# Changing an antibody's interface with a Nif11-like protein

The target was a Nif11-like leader peptide domain-containing protein from Xanthomonadaceae: MTQFNIRLDQRLDDLATFERRLQAQDPAALADTDASDILRVSTSLGEDEIAASLRMAGHTGETVQIERQASTCCGGCGG

The starting antibody Fv, numbered sequentially along each chain, was: VH: EVQLVQSGAEVKKPGSSVKVSCKASGGTFSEAWFSWVRQAPGQGLEWMGVIVGITGKPNYAQKFQGRVTITADESTSTAYMELSSLRSEDTAVYYCAREDYDFDTGELSDYWGQGTLVTVSS VL: NFMLTQPHSVSESPGKTVTISCTRSSGGDIFERVQWYQQRPGSAPTTVIYDSNKRPSGVPDRFSGSIDSSSNSASLTISGLKTEDEADYYCQSRDFGQRERVFGGGTKLTVL

Every structure and outcome here was computed by a predictive model, and none was confirmed by experiment.

## Round 1: heavy-chain E99R/Y101E

Heavy-chain E99 grazed target R20, while Y101 lay against that arginine and hydrogen-bonded to target T17. Swapping in E99R/Y101E was predicted to make a far weaker binder. No reliable pose emerged, but charge repulsion near R20 and the missing ring were plausible causes.

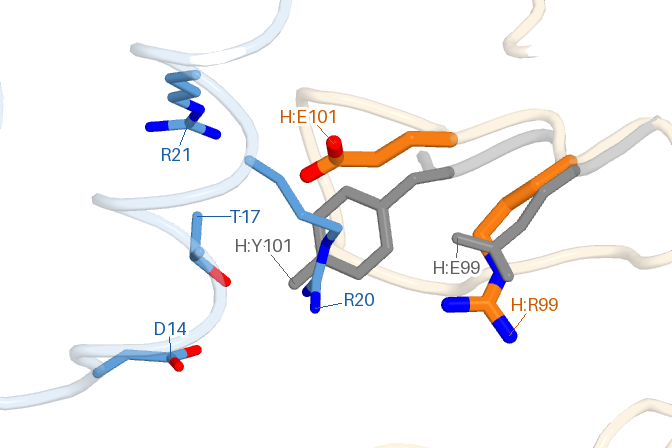
Heavy-chain E99R/Y101E near target T17 and R20, with old side chains gray, new ones orange and target residues blue. Throughout, dashed lines are the polar contacts of just the one model drawn; the text goes by what most predictions agree on, which may be fewer bonds.

## Round 2: heavy-chain F103R, light-chain D29A/D95E

Heavy-chain F103 covered target T17, R20 and R21. Light-chain D29 sat near the like-charged target D32, and light-chain D95 brushed target L30. Modeling suggested that the variant roughly retained its affinity, so the baseline stayed. The pose shifted, placing the new arginine against target A24. Relief of repulsion may have offset lost packing.

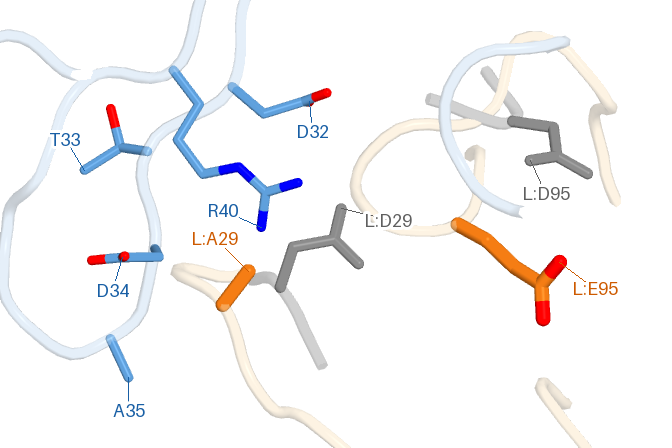
Light-chain D29A/D95E with target D32, T33 and D34.

## Round 3: heavy-chain W33F, light-chain I30L

Heavy-chain W33 rested on target Q23, and light-chain I30 met target T33 through packing and a backbone hydrogen bond. With both changes, the complex was expected to form more readily, and the variant became the baseline. The smaller ring reached target A24 as well as Q23, perhaps fitting the helix better, while the leucine kept only the packing.

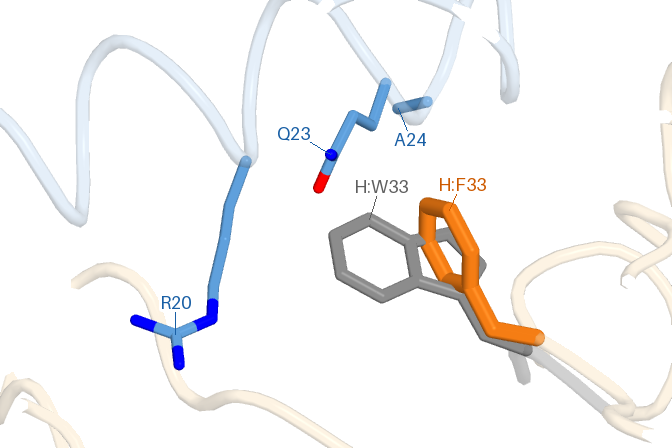
Heavy-chain W33F beside target R20, Q23 and A24.

## Round 4: heavy-chain F103M, light-chain L30G

Heavy-chain F103 lay against target R20 and R21, and light-chain L30 against target T33. For predicted binding, the pair was highly detrimental and was dropped. Methionine packed only against target T17, and glycine made little contact. Either lost packing or a more flexible light-chain loop could have been responsible.

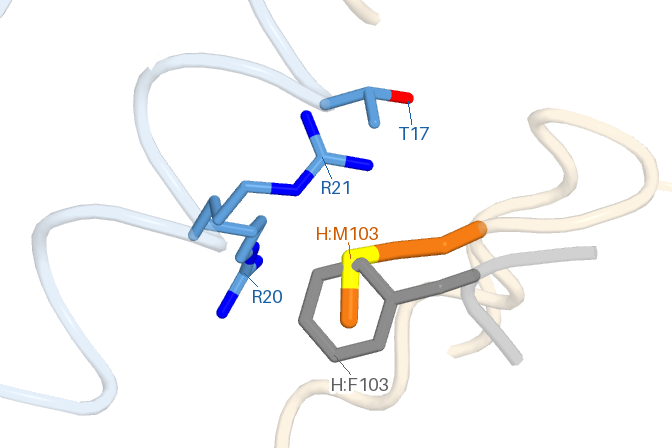
Heavy-chain F103M beside target T17, R20 and R21.

## Round 5: heavy-chain F33Q/N59F, light-chain R94Y

Heavy-chain F33 touched target Q23 and A24, heavy-chain N59 touched target A28, and light-chain R94 formed a salt bridge with target E19. When these changes were introduced, modeled binding weakened, so the baseline stood. Glutamine traded ring packing for a hydrogen bond to the Q23 backbone, and tyrosine gave up the salt bridge. Either loss may have mattered.

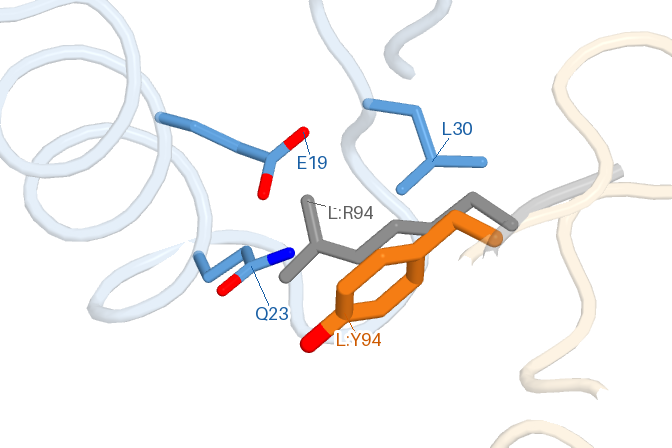
Light-chain R94Y with target E19, Q23 and L30.

## Round 6: heavy-chain N59Q, light-chain R99K

Heavy-chain N59 sat on target A28, and light-chain R99 on target M1 and L30. Swapping in this pair gave a much weaker predicted binder, which was set aside. Both new residues kept those partners. Heavy-chain K57 and Y101 lost packing against target P27 and T17, respectively, but the contacts hardly explained so large a drop.

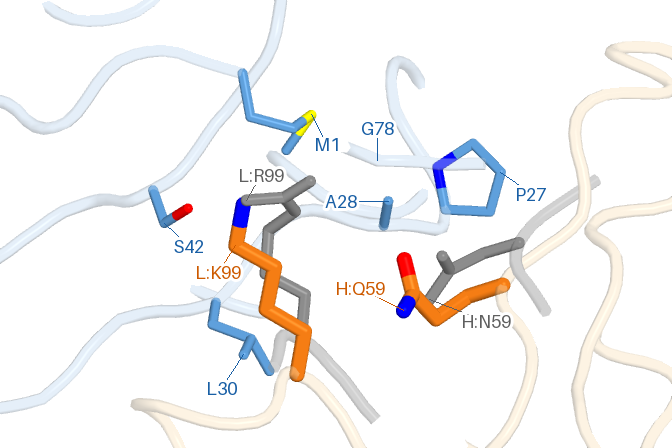
Heavy-chain N59Q and light-chain R99K with target M1, A28 and L30.

## Round 7: heavy-chain F103Y, light-chain E32Q/G97I

Heavy-chain F103 contacted target R20 and R21, light-chain E32 skimmed target L15, and light-chain G97 had no stable partner. Modeling suggested that the antibody gained affinity, and all three changes were carried forward.

On the target, tyrosine added T17, isoleucine reached G79, and glutamine met D32 while hydrogen-bonding to the T33 backbone. Removing a negative charge probably eased the approach to D32, though no change was tested alone. Target R20 also switched its salt bridge from light-chain D51 to heavy-chain E99.

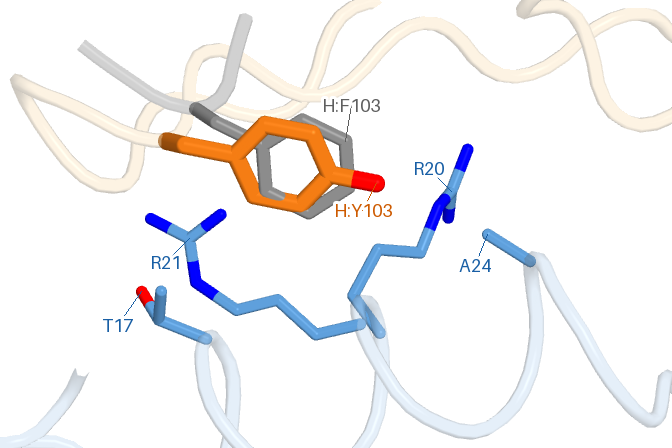
Heavy-chain F103Y beside target T17, R20 and R21.

## Round 8: heavy-chain P58T

Heavy-chain P58 made only glancing contact with target P27. After P58T, the complex was predicted to form more readily, and the change was kept. Threonine itself remained peripheral, but neighboring K57 gained a hydrogen bond to the backbone of target Q25, and light-chain L30 reached target D34 and A35. Removing proline's backbone constraint may have let the loop settle.

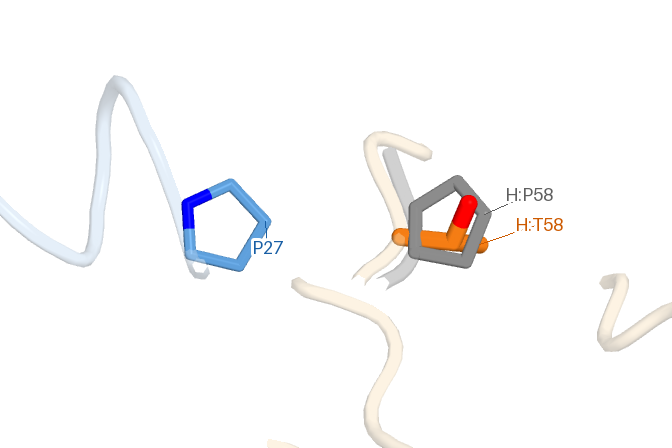
Heavy-chain P58T near target P27.

## Round 9: heavy-chain F33N/T55F, light-chain R33K/F96L

Heavy-chain F33 covered target R20, Q23 and A24, with heavy-chain T55 brushing A24. Light-chain R33 paired with target E19, and light-chain F96 spanned target L30, A31, D32, R40 and S42. As far as computed binding went, this set was severely detrimental and was discarded. No dependable pose remained to explain why, though losing two interface rings was a likely contributor.

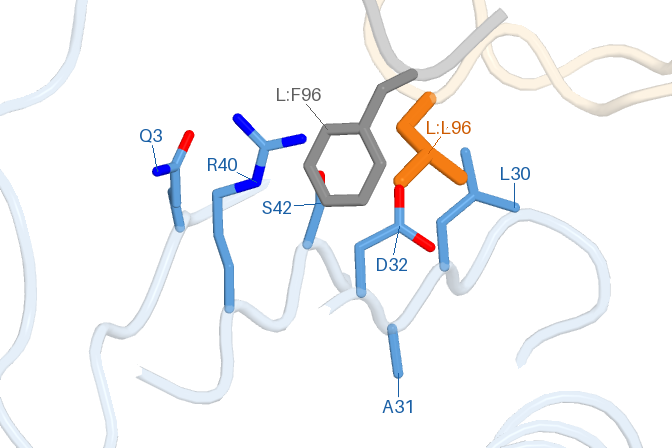
Light-chain F96L laid onto the earlier pose, near target L30, D32 and R40.

## Round 10: heavy-chain T58I, light-chain R33I/F96Q

Heavy-chain T58 grazed target P27. Light-chain R33 held target E19 and the A31 backbone, while light-chain F96 covered the target's strands. When the changes were introduced, predicted binding weakened sharply, leaving the baseline in place. The antibody adopted a different pose, with light-chain I33 against target R20 and the glutamine scarcely engaged. The salt bridge and ring had probably helped set the orientation.

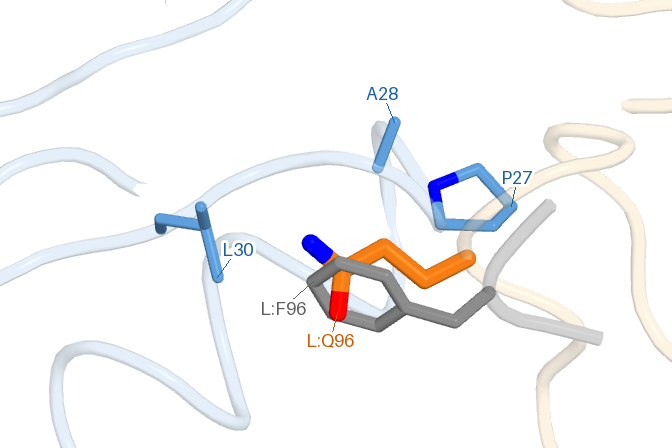
Light-chain F96Q near target P27, A28 and L30, with the old binder laid onto the new pose.

## Round 11: heavy-chain G53V/Y101H/G106S, light-chain F96W

Heavy-chain G53 had no steady partner, heavy-chain Y101 engaged target T17 and R20, and heavy-chain G106 brushed T17. Light-chain F96 lay across the strands. Swapping in all four made a stronger predicted binder, which became the baseline.

Histidine kept the hydrogen bond to T17 and added packing against target A16, while serine hydrogen-bonded to target D14. Tryptophan covered the same strand residues with a broader ring, and valine made no lasting contact. Extra polar bonding and surface coverage may both have helped.

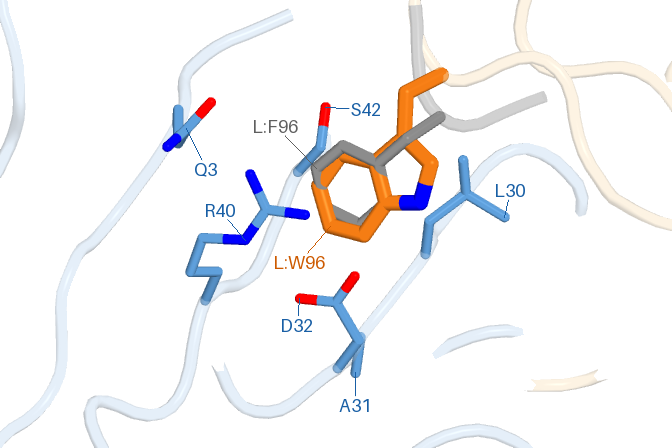
Light-chain F96W with target L30, D32, R40 and S42.

## Round 12: light-chain R33Y

Light-chain R33 formed a salt bridge with target E19 and a hydrogen bond to the target's A31 backbone. Modeling suggested that R33Y cost affinity, so arginine stayed. Tyrosine preserved the hydrogen bond and leaned on target L15, A16 and E19, but this packing apparently could not replace the charge pair.

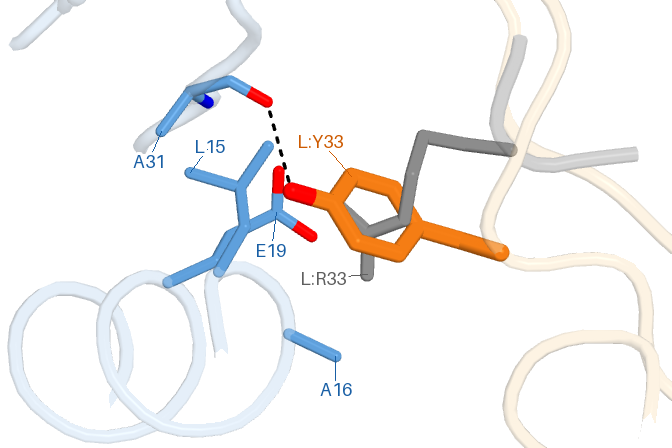
Light-chain R33Y among target L15, A16, E19 and A31.

## Round 13: heavy-chain F33A/E99R, light-chain W96Q

Heavy-chain F33 touched target R20 and Q23, heavy-chain E99 paired with R20, and light-chain W96 covered the strands. With these changes, the complex was expected to form far less readily, and they were rejected. Alanine lost contact, arginine put a positive charge beside R20, and glutamine covered less of the strands despite hydrogen-bonding to target D32. Each could have contributed.

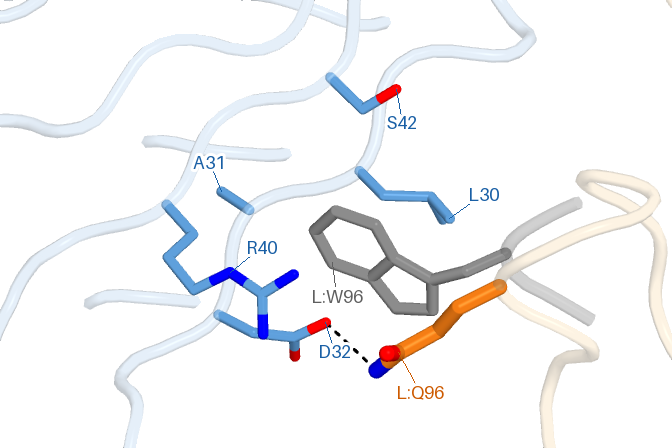
Light-chain W96Q with target L30, D32 and R40.

## Round 14: heavy-chain S106T, light-chain W96S/R99N

Heavy-chain S106 hydrogen-bonded to target D14, light-chain W96 rested on the strands, and light-chain R99 engaged target M1 and S42. For modeled binding, the combination was very detrimental and was not kept. No trustworthy pose was found, but the shorter light-chain side chains probably left the strands poorly covered.

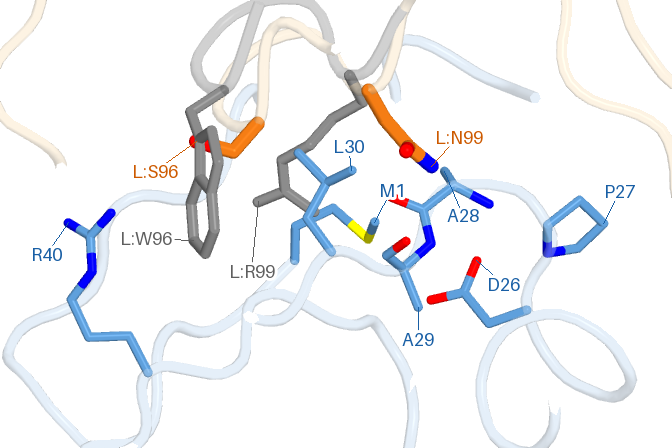
Light-chain W96S/R99N laid onto the earlier pose, near target M1, L30 and R40.

## Round 15: heavy-chain H101F/D110I, light-chain F31I/W96F

Heavy-chain H101 hydrogen-bonded to target T17 and light-chain W96 spanned the strands, whereas heavy-chain D110 and light-chain F31 lacked stable contacts. When the changes were introduced, predicted binding was essentially unchanged, and the baseline held. Both new rings packed much as before. Heavy-chain S106 took over hydrogen bonding to T17, possibly compensating for the lost histidine.

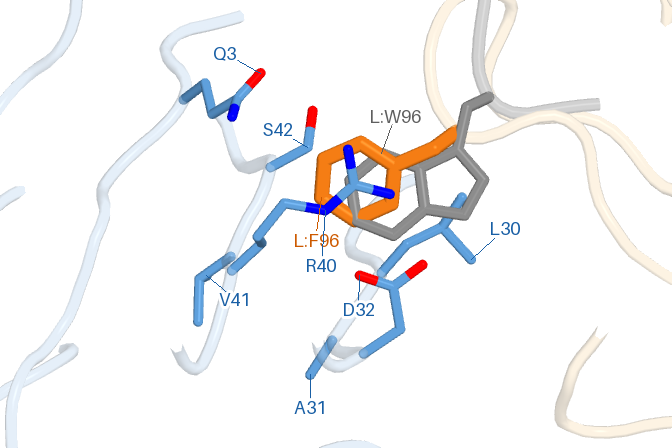
Light-chain W96F with target L30, D32, R40 and V41.

## Round 16: heavy-chain N59M, light-chain L30Y/D51N/R99K

Heavy-chain N59 touched target P27 and A28. Light-chain L30 and D51 grazed target T33 and A16, respectively, and light-chain R99 engaged target M1 and S42. Swapping in the set left an about equally good predicted binder, which was not adopted. Methionine and lysine preserved the old contacts. Tyrosine hydrogen-bonded to target E19 while light-chain R94 lost its salt bridge there, perhaps an even trade.

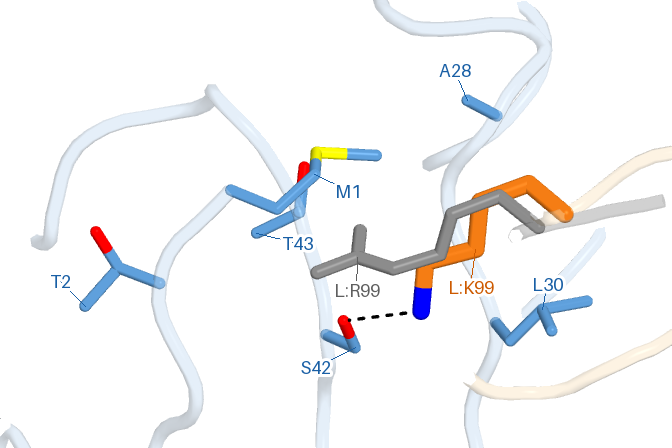
Light-chain R99K with target M1, A28, L30 and S42.

## Round 17: heavy-chain V52K, light-chain D29R/R33A

Heavy-chain V52 sat against target A24 and P27, while light-chain D29 and R33 paired with target R40 and E19, respectively. Modeling suggested that the antibody lost affinity, so the baseline remained. In a shifted pose, the new arginine paired with target D34 but lay near the like-charged R40. Lysine lost P27 and alanine lost E19, which probably outweighed that new salt bridge.

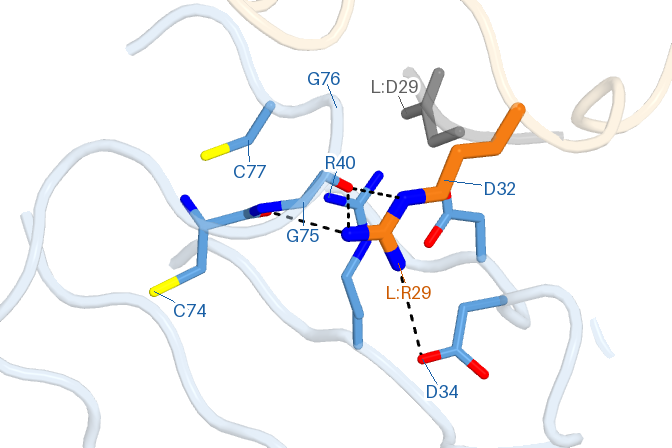
Light-chain D29R near target D32, D34 and R40.

## Round 18: heavy-chain V52W, light-chain R33N

Heavy-chain V52 contacted target A24 and P27, and light-chain R33 held target E19 and A31. As far as predicted binding went, the pair was strongly detrimental and was dropped. Asparagine hardly reached E19, tryptophan kept only A24, and heavy-chain E31 and T55 lost their hydrogen bonds to the target. Added bulk may have compounded the missing salt bridge.

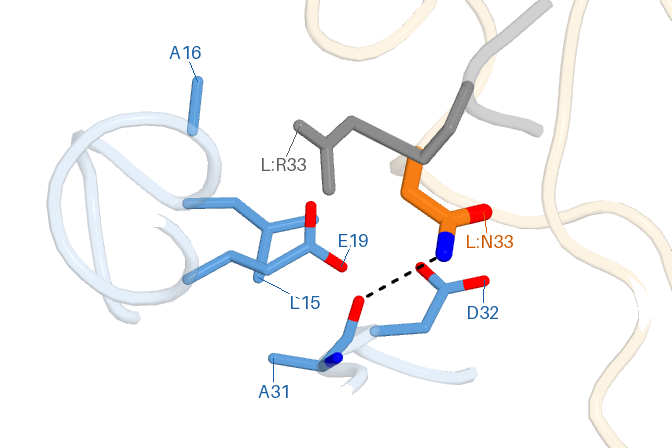
Light-chain R33N near target E19 and A31.

## The resulting design

The best design came from round 11 and was predicted to bind far better than the start. It carried heavy-chain W33F/G53V/P58T/Y101H/F103Y/G106S and light-chain I30L/E32Q/F96W/G97I.

Its sequence was: VH: EVQLVQSGAEVKKPGSSVKVSCKASGGTFSEAFFSWVRQAPGQGLEWMGVIVVITGKTNYAQKFQGRVTITADESTSTAYMELSSLRSEDTAVYYCAREDHDYDTSELSDYWGQGTLVTVSS VL: NFMLTQPHSVSESPGKTVTISCTRSSGGDLFQRVQWYQQRPGSAPTTVIYDSNKRPSGVPDRFSGSIDSSSNSASLTISGLKTEDEADYYCQSRDWIQRERVFGGGTKLTVL

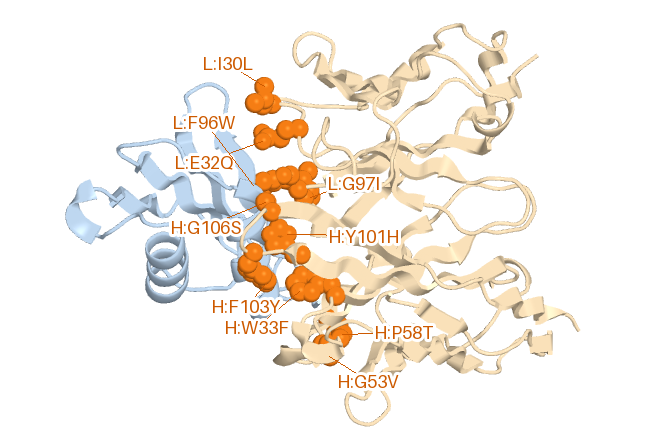
The final complex, with the target pale blue, the binder pale orange and changed side chains as orange spheres.

## What the target wanted

The predictions favored opposite charges facing two adjacent helix residues: light-chain R33 and R94 for target E19, and heavy-chain E99 for target R20. Around that helix, they favored rings at heavy-chain 33, 101 and 103, a compact valine at 52 and a hydrogen-bonding serine at 106. Threonine outperformed proline at heavy-chain 58. The target's strands were best served by tryptophan or phenylalanine at light-chain 96, with neutral glutamine at light-chain 32 and a long, basic side chain at light-chain 99.

The predictions argued against replacing light-chain R33, removing the ring at light-chain 96 or heavy-chain 33, or reversing the charge at heavy-chain 99, since every such variant fared worse. Only heavy-chain P58T and light-chain R33Y were tested alone, so the other preferences remained inferences from combined changes.